# Residue swaps in an antibody against a MerR family regulator

Target, a MerR family transcriptional regulator from Rhodobacterales: MSRYYSEEQLINAISRLTRQRLTRYLEHDFITPAHSEHGPRYGMADLTRLELICDLSDQFDLQDDAMGVVLSLIDQLHGVRAELRALMQVIDAQPDPQRRQIIAALKSRLG

Starting antibody Fv: VH: EVQLQQSGAELVKPGASVKLSCTASGFLIAFFNIHWVKQRPEQGLEWIGRIFPRKGDTRYDPKFQGKATITADTSSNSAYLQVSSLTSEDTAVYYCARRALFRYFLDYWGQGTSVTVSS VL: DIQMTQTTSSLSASLGDRVTISCRASQDIIVSLNWYQQKPDGTVKLLIYYADELASGVPSRFSGSGSGTDYSLTISNLEQEDVATYFCQQSVSETSTFGGGTKLEIK

Co-folded model of the target and the binder:
């Protein structure tokens, strides 16, 4: 679903997200929304990320320096997962004999 | 396996108090918000409040302020709900539920504890 | 306060049917909407979050949709195990609120 929200829509709807908070997160590059001629626009991935940042800040008292490190690690994890999904799609597209052969080899290597 | 095990059914008199327990297994309660939800017979779900046990901070729905008290004991991996000054309107099933990390939904629920207030 | 309304309190359908349960918020909740299933024995589990994301282990015959103030839960190919009461919940405010529930029965 390719739904986008304005900054005003987010701040008016989400009580835990103030304009001050969002401005701070933007200044630190914790979130990088897409841009339009009418300003930044936020998709579902941005909404999910904002909730993560708010929770880390509120419940775990994560400071800005540590926040940057944690978000970097999460981004790396997402990157690895995306590469794994792409690899699995390539394997899944193989003919049955080759696909079974690859899966058996993988199981042997993992243990 | 993530589980929330609640204490057994209670039959109590008006004016008394009751303390319900919710014991977690498969995760450390200290790092999760634990919510309490009330359901009167043949009625919907009412949010009571929540606790974040590591910090000990709580939030309550205003209608339960002064009526309900939520506590936790990280050493026993348990959360508690105390309901005071019981009346017939407190007859309900009380659920505890865990909020997911970094998301705002209740991903695991206890089995519920039935409380009956009867003279 | 955000009020959540499920206007249909009870719904009856046949096995294999497609049913839709509605939920309306008193203000824009920007898809911060969860669905829960309560079985007759009292067991409650999460079905859907962010209006349309399936929770882990939930059958694909369940789906969610909606935006703004209007949301729905759809069950395709209704099965006997789907007999339950379904609750929506908003998660944009500190004080979470639930809809009144929709009880689904098989006729």

HC and LC mark residues of the antibody's heavy and light chains, and numbering is sequential along each chain. All structures and binding changes were computed, and none was measured at the bench.

The site on the target combined a hydrophobic patch (Leu52, Leu56 and Phe60), neighbouring acidic residues (Glu51, Asp55, Asp58 and Asp61), and a loop carrying Ile14, Ser15 and Arg16. In the starting model, the antibody's CDR-H1 and CDR-H2 loops gathered around target Gln59 and Phe60, while CDR-H3 lay along the helix bearing target Glu51 and Asp55. The light chain met the earlier part of that helix and the target's N-terminal region. Each variant was made from the running best, initially the starting design, and compared with it.

## CDR-H1 and CDR-H2 beside target Gln59

The swap HC N33K sharply decreased predicted affinity and was discarded. HC Asn33 had only grazed target Gln59, yet with lysine there the complex could not be modelled with confidence. A long, positively charged side chain may have been hard to accommodate, although no reliable pose was available to show why.

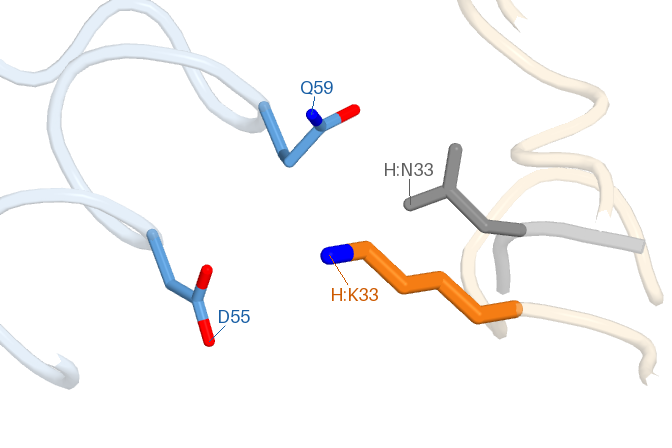
HC N33K beside target Asp55 and Gln59, with the old side chain in gray, the new one in orange and target residues in blue. In every panel, a dashed line is a polar contact in that particular model; a bond that most other predictions lack is treated as absent in the text.

HC R54G left predicted affinity about the same, and the running best kept its arginine. HC Arg54 had formed a hydrogen bond to the backbone of target Gln59 and a salt bridge with target Asp61. Glycine made no lasting contact, and LC Ser67 also parted from target Arg3. The salt bridge apparently added little, as can happen when water competes for both charges.

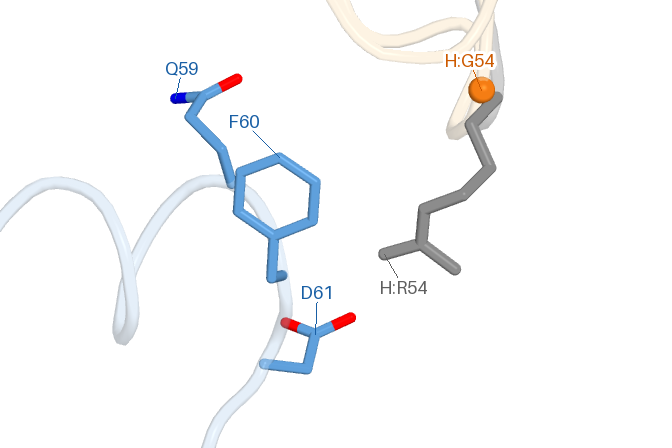
HC R54G with target Gln59, Phe60 and Asp61.

## CDR-H3 and CDR-L3 near target Arg16

For HC Y104S, the predicted effect was neutral, so the swap was not kept. HC Tyr104 had rested against target Arg16 and Glu51, whereas serine hydrogen-bonded to Glu51. LC Val92 lost its hydrogen bonds to target Ser15, and HC Arg99 came near the similarly charged target Arg16. The new bond may have offset these costs, or the lost contacts may have contributed little.

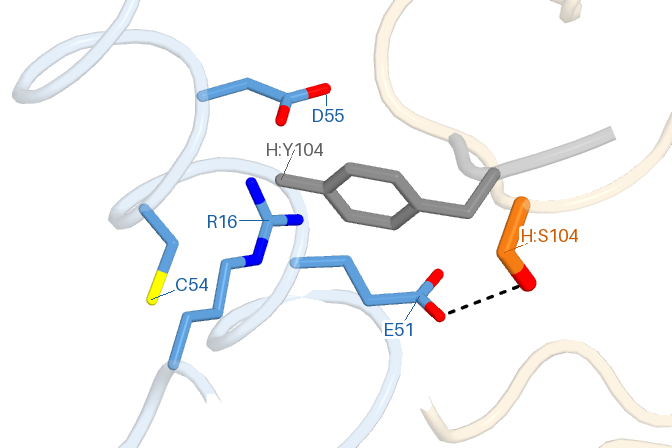
HC Y104S with target Arg16, Glu51, Cys54 and Asp55.

LC S93D made no appreciable difference to predicted affinity and was set aside. Serine and aspartate both merely brushed target Ser15 and Arg16, so the added negative charge gained no salt bridge. LC Val92 traded a backbone hydrogen bond to target Ser15 for one to target Arg16, and LC Ser67 lost contact with target Arg3.

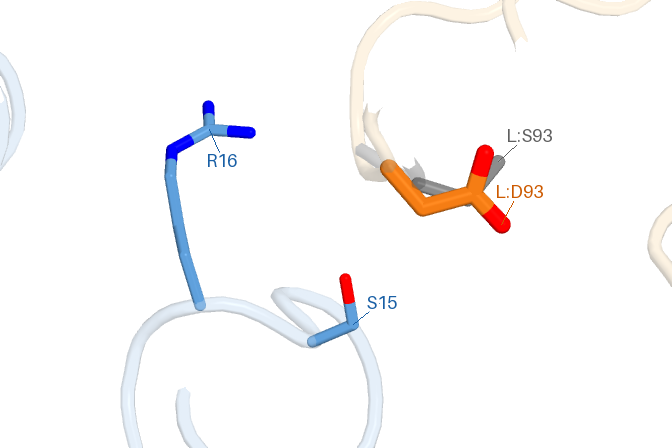
LC S93D beside target Ser15 and Arg16.

## CDR-H3 at the hydrophobic patch

HC F102N had a strongly negative predicted effect. HC Phe102 had lain against target Leu52, Asp55 and Leu56, with its backbone hydrogen-bonded to Asp55. The asparagine variant gave no dependable model of the complex and was dropped. A small polar amide probably could not replace a phenyl ring as a cover for the leucines.

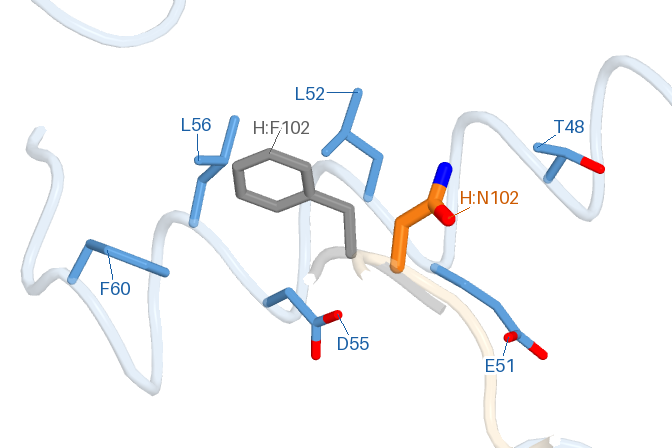
HC F102N with target Leu52, Asp55, Leu56 and Phe60 among the surrounding residues.

With HC F102W, predicted affinity decreased. Tryptophan retained the packing partners of phenylalanine and reached target Phe60, but lacked the backbone hydrogen bond to target Asp55. Although HC Tyr104 gained hydrogen bonds to target Arg16 and Asp55, HC Leu101 lost contact with target Phe60 and LC Val92 lost a bond to target Ser15. The larger ring seemed to fit only by disturbing its neighbours, and phenylalanine stayed.

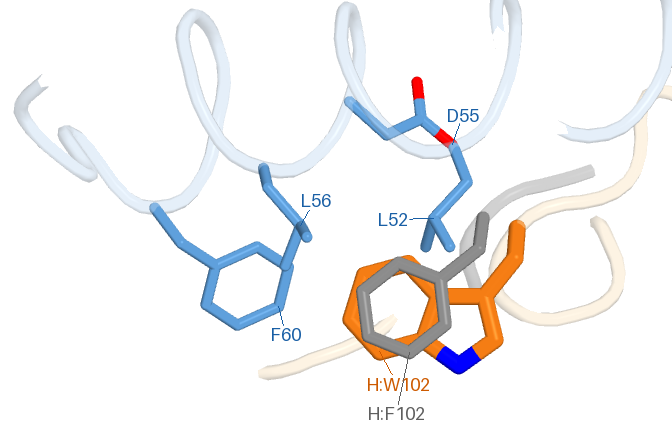
HC F102W against target Leu52, Asp55, Leu56 and Phe60.

The swap HC F102R produced a large decrease in predicted affinity and was rejected. In place of the ring's packing, arginine made only glancing contact with target Thr48, Leu52 and His78. Light-chain contacts with target Arg3, Ile14 and Ser15 were also lost. Together, the variants at this position suggested that the patch favored a nonpolar side chain of about phenylalanine's size.

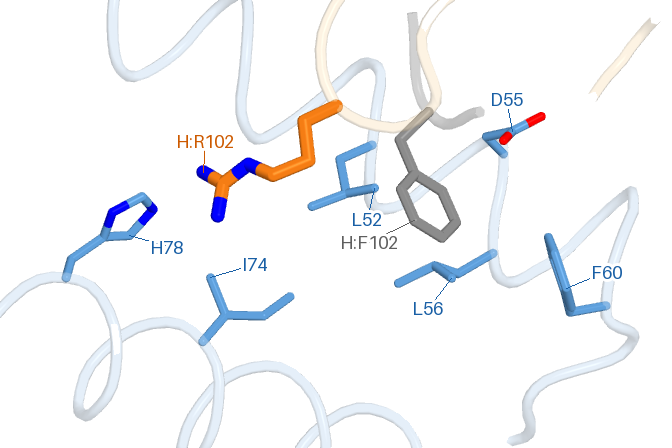
HC F102R with target Leu52, Asp55, Leu56, Phe60, Ile74 and His78.

## CDR-H1 near target Gln59 and Phe60

The predicted effect of HC N33D was negative, and asparagine was retained. Where asparagine had lightly touched target Gln59, aspartate hydrogen-bonded to it and formed a salt bridge with target Arg16. However, Arg16 now lay close to the positive charges of HC Arg50 and HC Arg99 and no longer rested against HC Tyr104, while LC Tyr50 lost its packing with target Glu51. These costs may have outweighed the new bonds. Neither charge tried at HC position 33 matched the neutral amide.

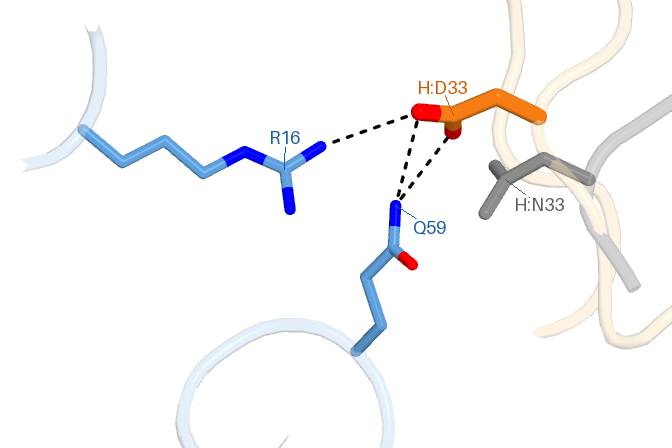
HC N33D with target Arg16 and Gln59.

After HC F31H, predicted affinity was essentially unchanged, and the running best stood. HC Phe31 had packed against target Phe60, which histidine only skimmed. This aromatic contact therefore appeared to matter much less than the packing of HC Phe102.

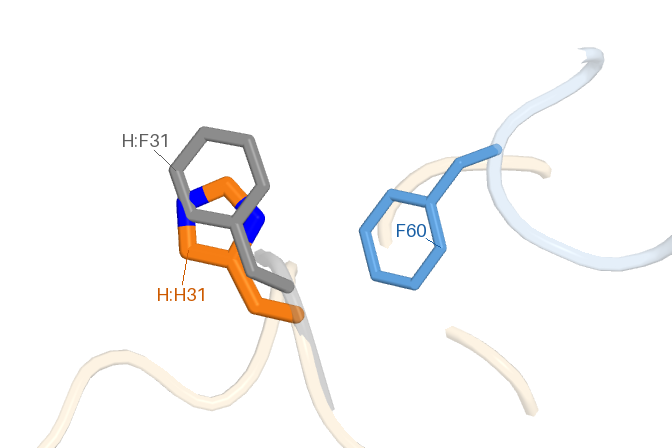
HC F31H beside target Phe60.

## Between target Glu51 and the Ile14 to Arg16 loop

HC Y104R decreased predicted affinity and was not carried forward. Arginine kept tyrosine's contact with target Glu51 and added a salt bridge to it, but gave up the packing against target Arg16. LC Tyr50 stopped packing against target Glu51, LC Ile30 exchanged target Ile14 for Gln9, and LC Val92 lost its backbone pairing with target Ser15. Since serine had been tolerated, the likelier problem was the arrival of a long cation near target Arg16, more than the loss of the ring.

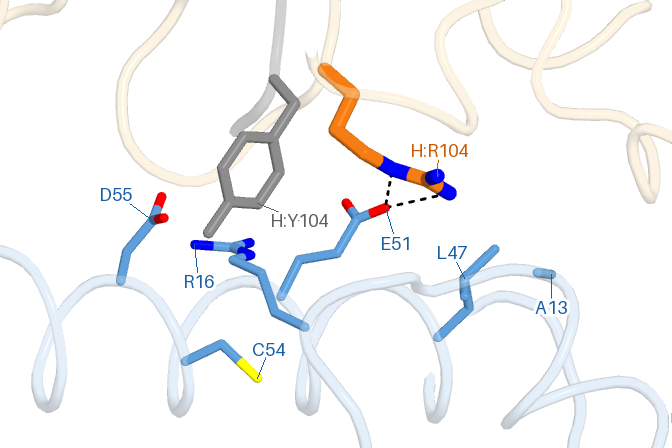
HC Y104R with nearby target residues including Arg16, Glu51 and Asp55.

For LC S93Y, the predicted effect was strongly negative, and serine remained. LC Ser93 had made only marginal contact with target Ser15 and Arg16, but the tyrosine variant could not be placed reliably on the target. Given that the smaller aspartate had been tolerated, a lack of room for the ring was a plausible cause.

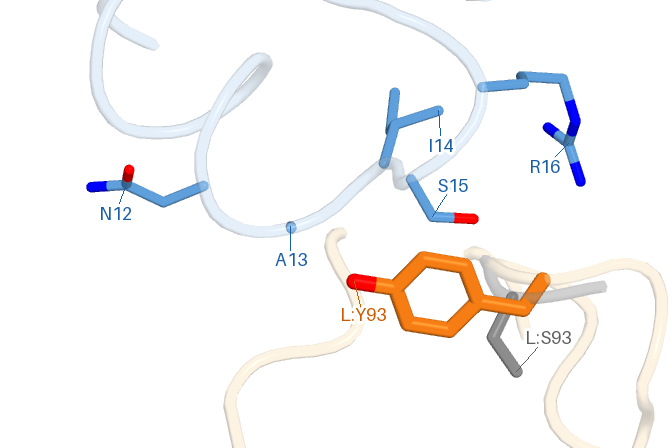
LC S93Y, laid onto the earlier design's pose, beside target Asn12 through Arg16.

LC S32Y increased predicted affinity, and this variant became the running best. LC Ser32 had scarcely reached target Glu51. Tyrosine packed against both target Ile14 and Glu51 and hydrogen-bonded to the glutamate, linking the target's loop and helix. That extra reach apparently outweighed the loss of the HC Phe102 backbone bond to target Asp55, the LC Ile30 contact with target Ile14, and the LC Val92 backbone pairing with target Ser15.

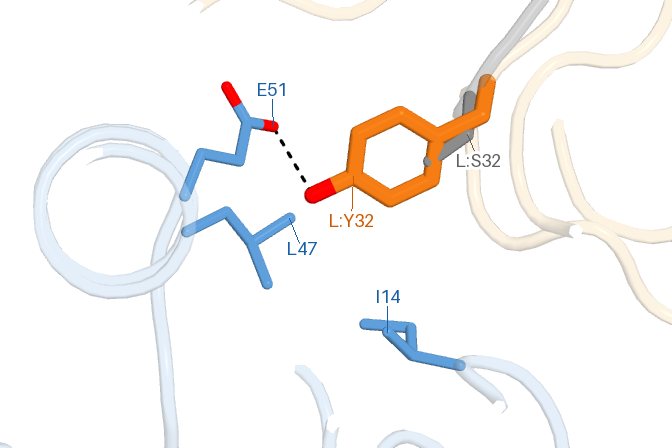
LC S32Y with target Ile14, Leu47 and Glu51.

Added to that design, HC Y104W had a positive predicted effect and joined LC S32Y in the running best. Tryptophan preserved tyrosine's packing against target Arg16 and Glu51, extended it to target Ile14, and hydrogen-bonded to target Asp55. An indole offers a broad surface and a hydrogen-bond donor without a charge. That combination probably suited this mixed surface better than the smaller tyrosine and serine or the cationic arginine.

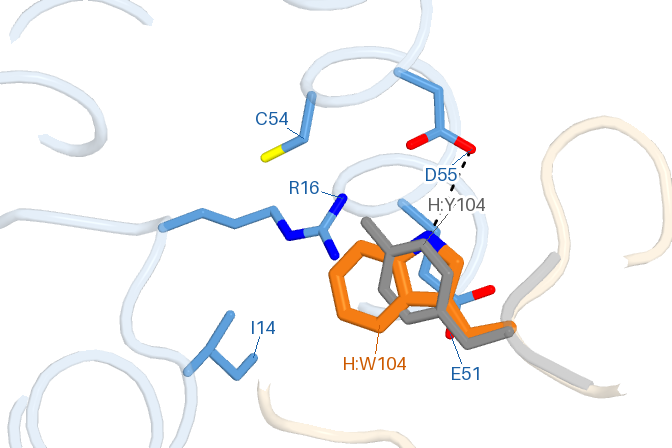
HC Y104W with target Ile14, Arg16, Glu51, Cys54 and Asp55.

With LC Y32F, predicted affinity decreased, so tyrosine was kept. Phenylalanine still lay against target Ile14 and Glu51 but could not hydrogen-bond to the glutamate. A new backbone bond from HC Trp104 to target Glu51 and contact between LC Tyr50 and target Met44 did not compensate. Because the swap removed only a hydroxyl, it pointed to that group's hydrogen bond as part of tyrosine's advantage.

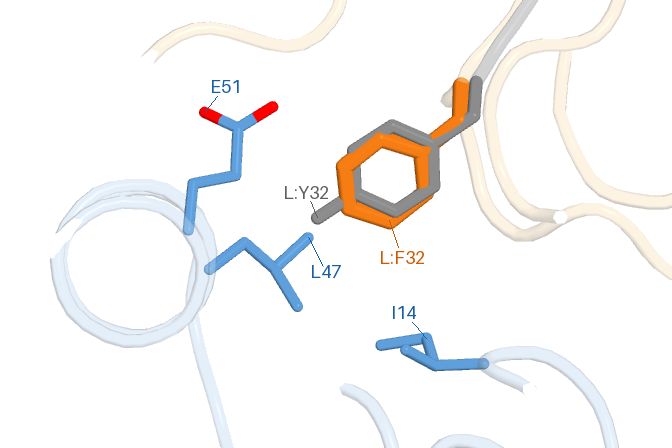
LC Y32F with target Ile14, Leu47 and Glu51.

## CDR-L3, CDR-H2 and CDR-H1 around the site

LC S93D, repeated with LC Tyr32 and HC Trp104 in place, had a neutral predicted effect and was not adopted. Both serine and aspartate just grazed target Ser15. As before, the carboxylate found no charged partner.

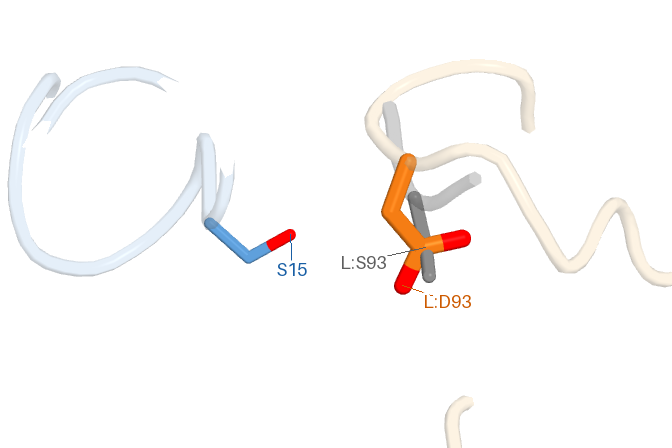
LC S93D beside target Ser15.

HC R54G was also retried on the running best, and predicted affinity held about level. Here the arginine had hydrogen-bonded to the backbone of target Gln59 and leaned on target Phe60, while glycine had no persistent partner. Arginine stayed, though its contacts had seemed dispensable in both backgrounds.

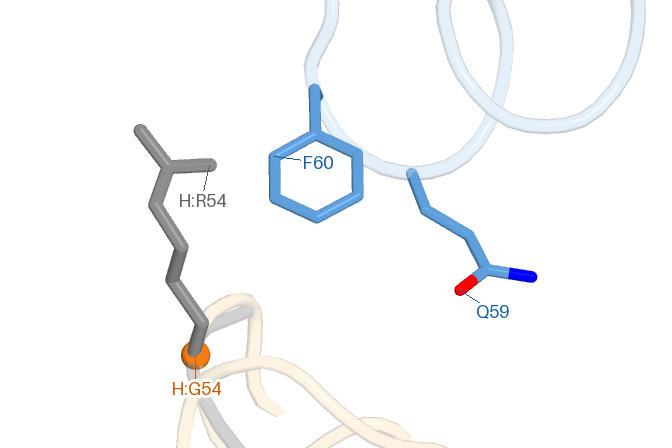
HC R54G with target Gln59 and Phe60.

The swap HC A30S brought no clear change in predicted affinity and was left out. Neither alanine nor serine touched the target consistently, so the added hydroxyl presumably had nothing there to bond with.

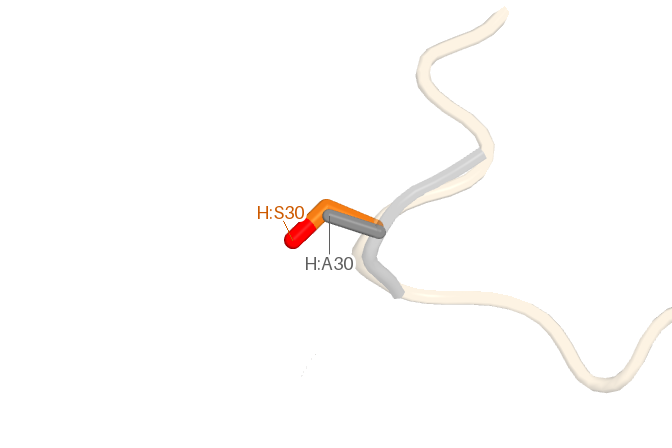
HC A30S, with no target residue near enough to be drawn.

For LC S96Y, the predicted effect was neutral, leaving the running best unchanged. Neither side chain made a stable contact with the target. The same serine-to-tyrosine swap had helped at LC position 32 and done marked harm at LC position 93, showing how much its effect depended on the surroundings.

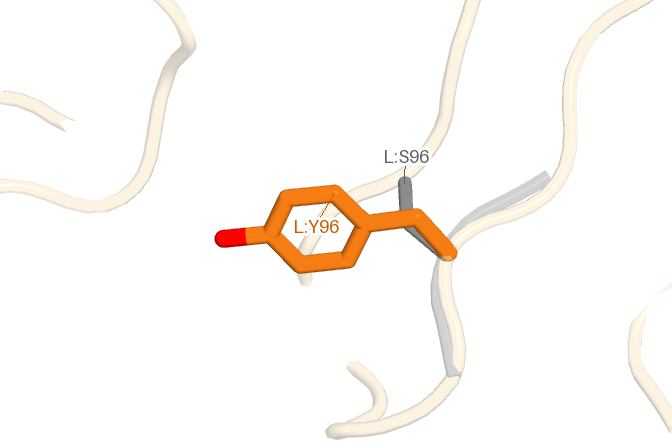
LC S96Y, too far from the target for any of its residues to be drawn.

## The whole interface

The best design overall carried LC S32Y and HC Y104W, and its predicted affinity was far higher than that of the starting design.

Final design: VH: EVQLQQSGAELVKPGASVKLSCTASGFLIAFFNIHWVKQRPEQGLEWIGRIFPRKGDTRYDPKFQGKATITADTSSNSAYLQVSSLTSEDTAVYYCARRALFRWFLDYWGQGTSVTVSS VL: DIQMTQTTSSLSASLGDRVTISCRASQDIIVYLNWYQQKPDGTVKLLIYYADELASGVPSRFSGSGSGTDYSLTISNLEQEDVATYFCQQSVSETSTFGGGTKLEIK

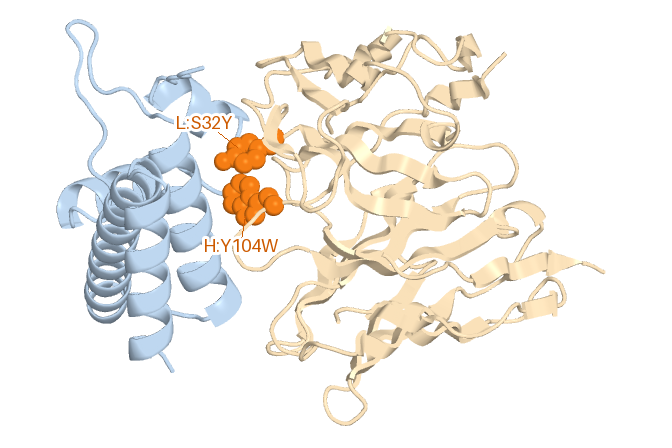
The final complex, with the target in pale blue, the antibody in pale orange and the side chains changed by LC S32Y and HC Y104W as orange spheres.

In the confidently modelled final complex, three aromatic residues appeared to carry the interface. The predictions favored phenylalanine at HC position 102, covering target Leu52, Leu56 and Phe60. At HC position 104 they favored tryptophan, spanning target Ile14, Arg16 and Glu51 while hydrogen-bonding to target Asp55. At LC position 32 they favored tyrosine, which supplied both a ring against target Ile14 and a hydroxyl for target Glu51. Neutral asparagine, hydrogen-bonded to target Gln59 in the final model, was preferred at HC position 33. HC positions 30, 31 and 54 and LC position 96 tolerated the swaps tried.

The predictions disfavored a polar or larger replacement for HC Phe102, a charge of either sign at HC position 33, arginine at HC position 104 and a bulky ring at LC position 93. Despite the site's many charges, both swaps that introduced a salt bridge decreased predicted affinity. What the predictions favored against this target was uncharged aromatic side chains of fitting size, with hydrogen-bond donors where they met the acidic helix.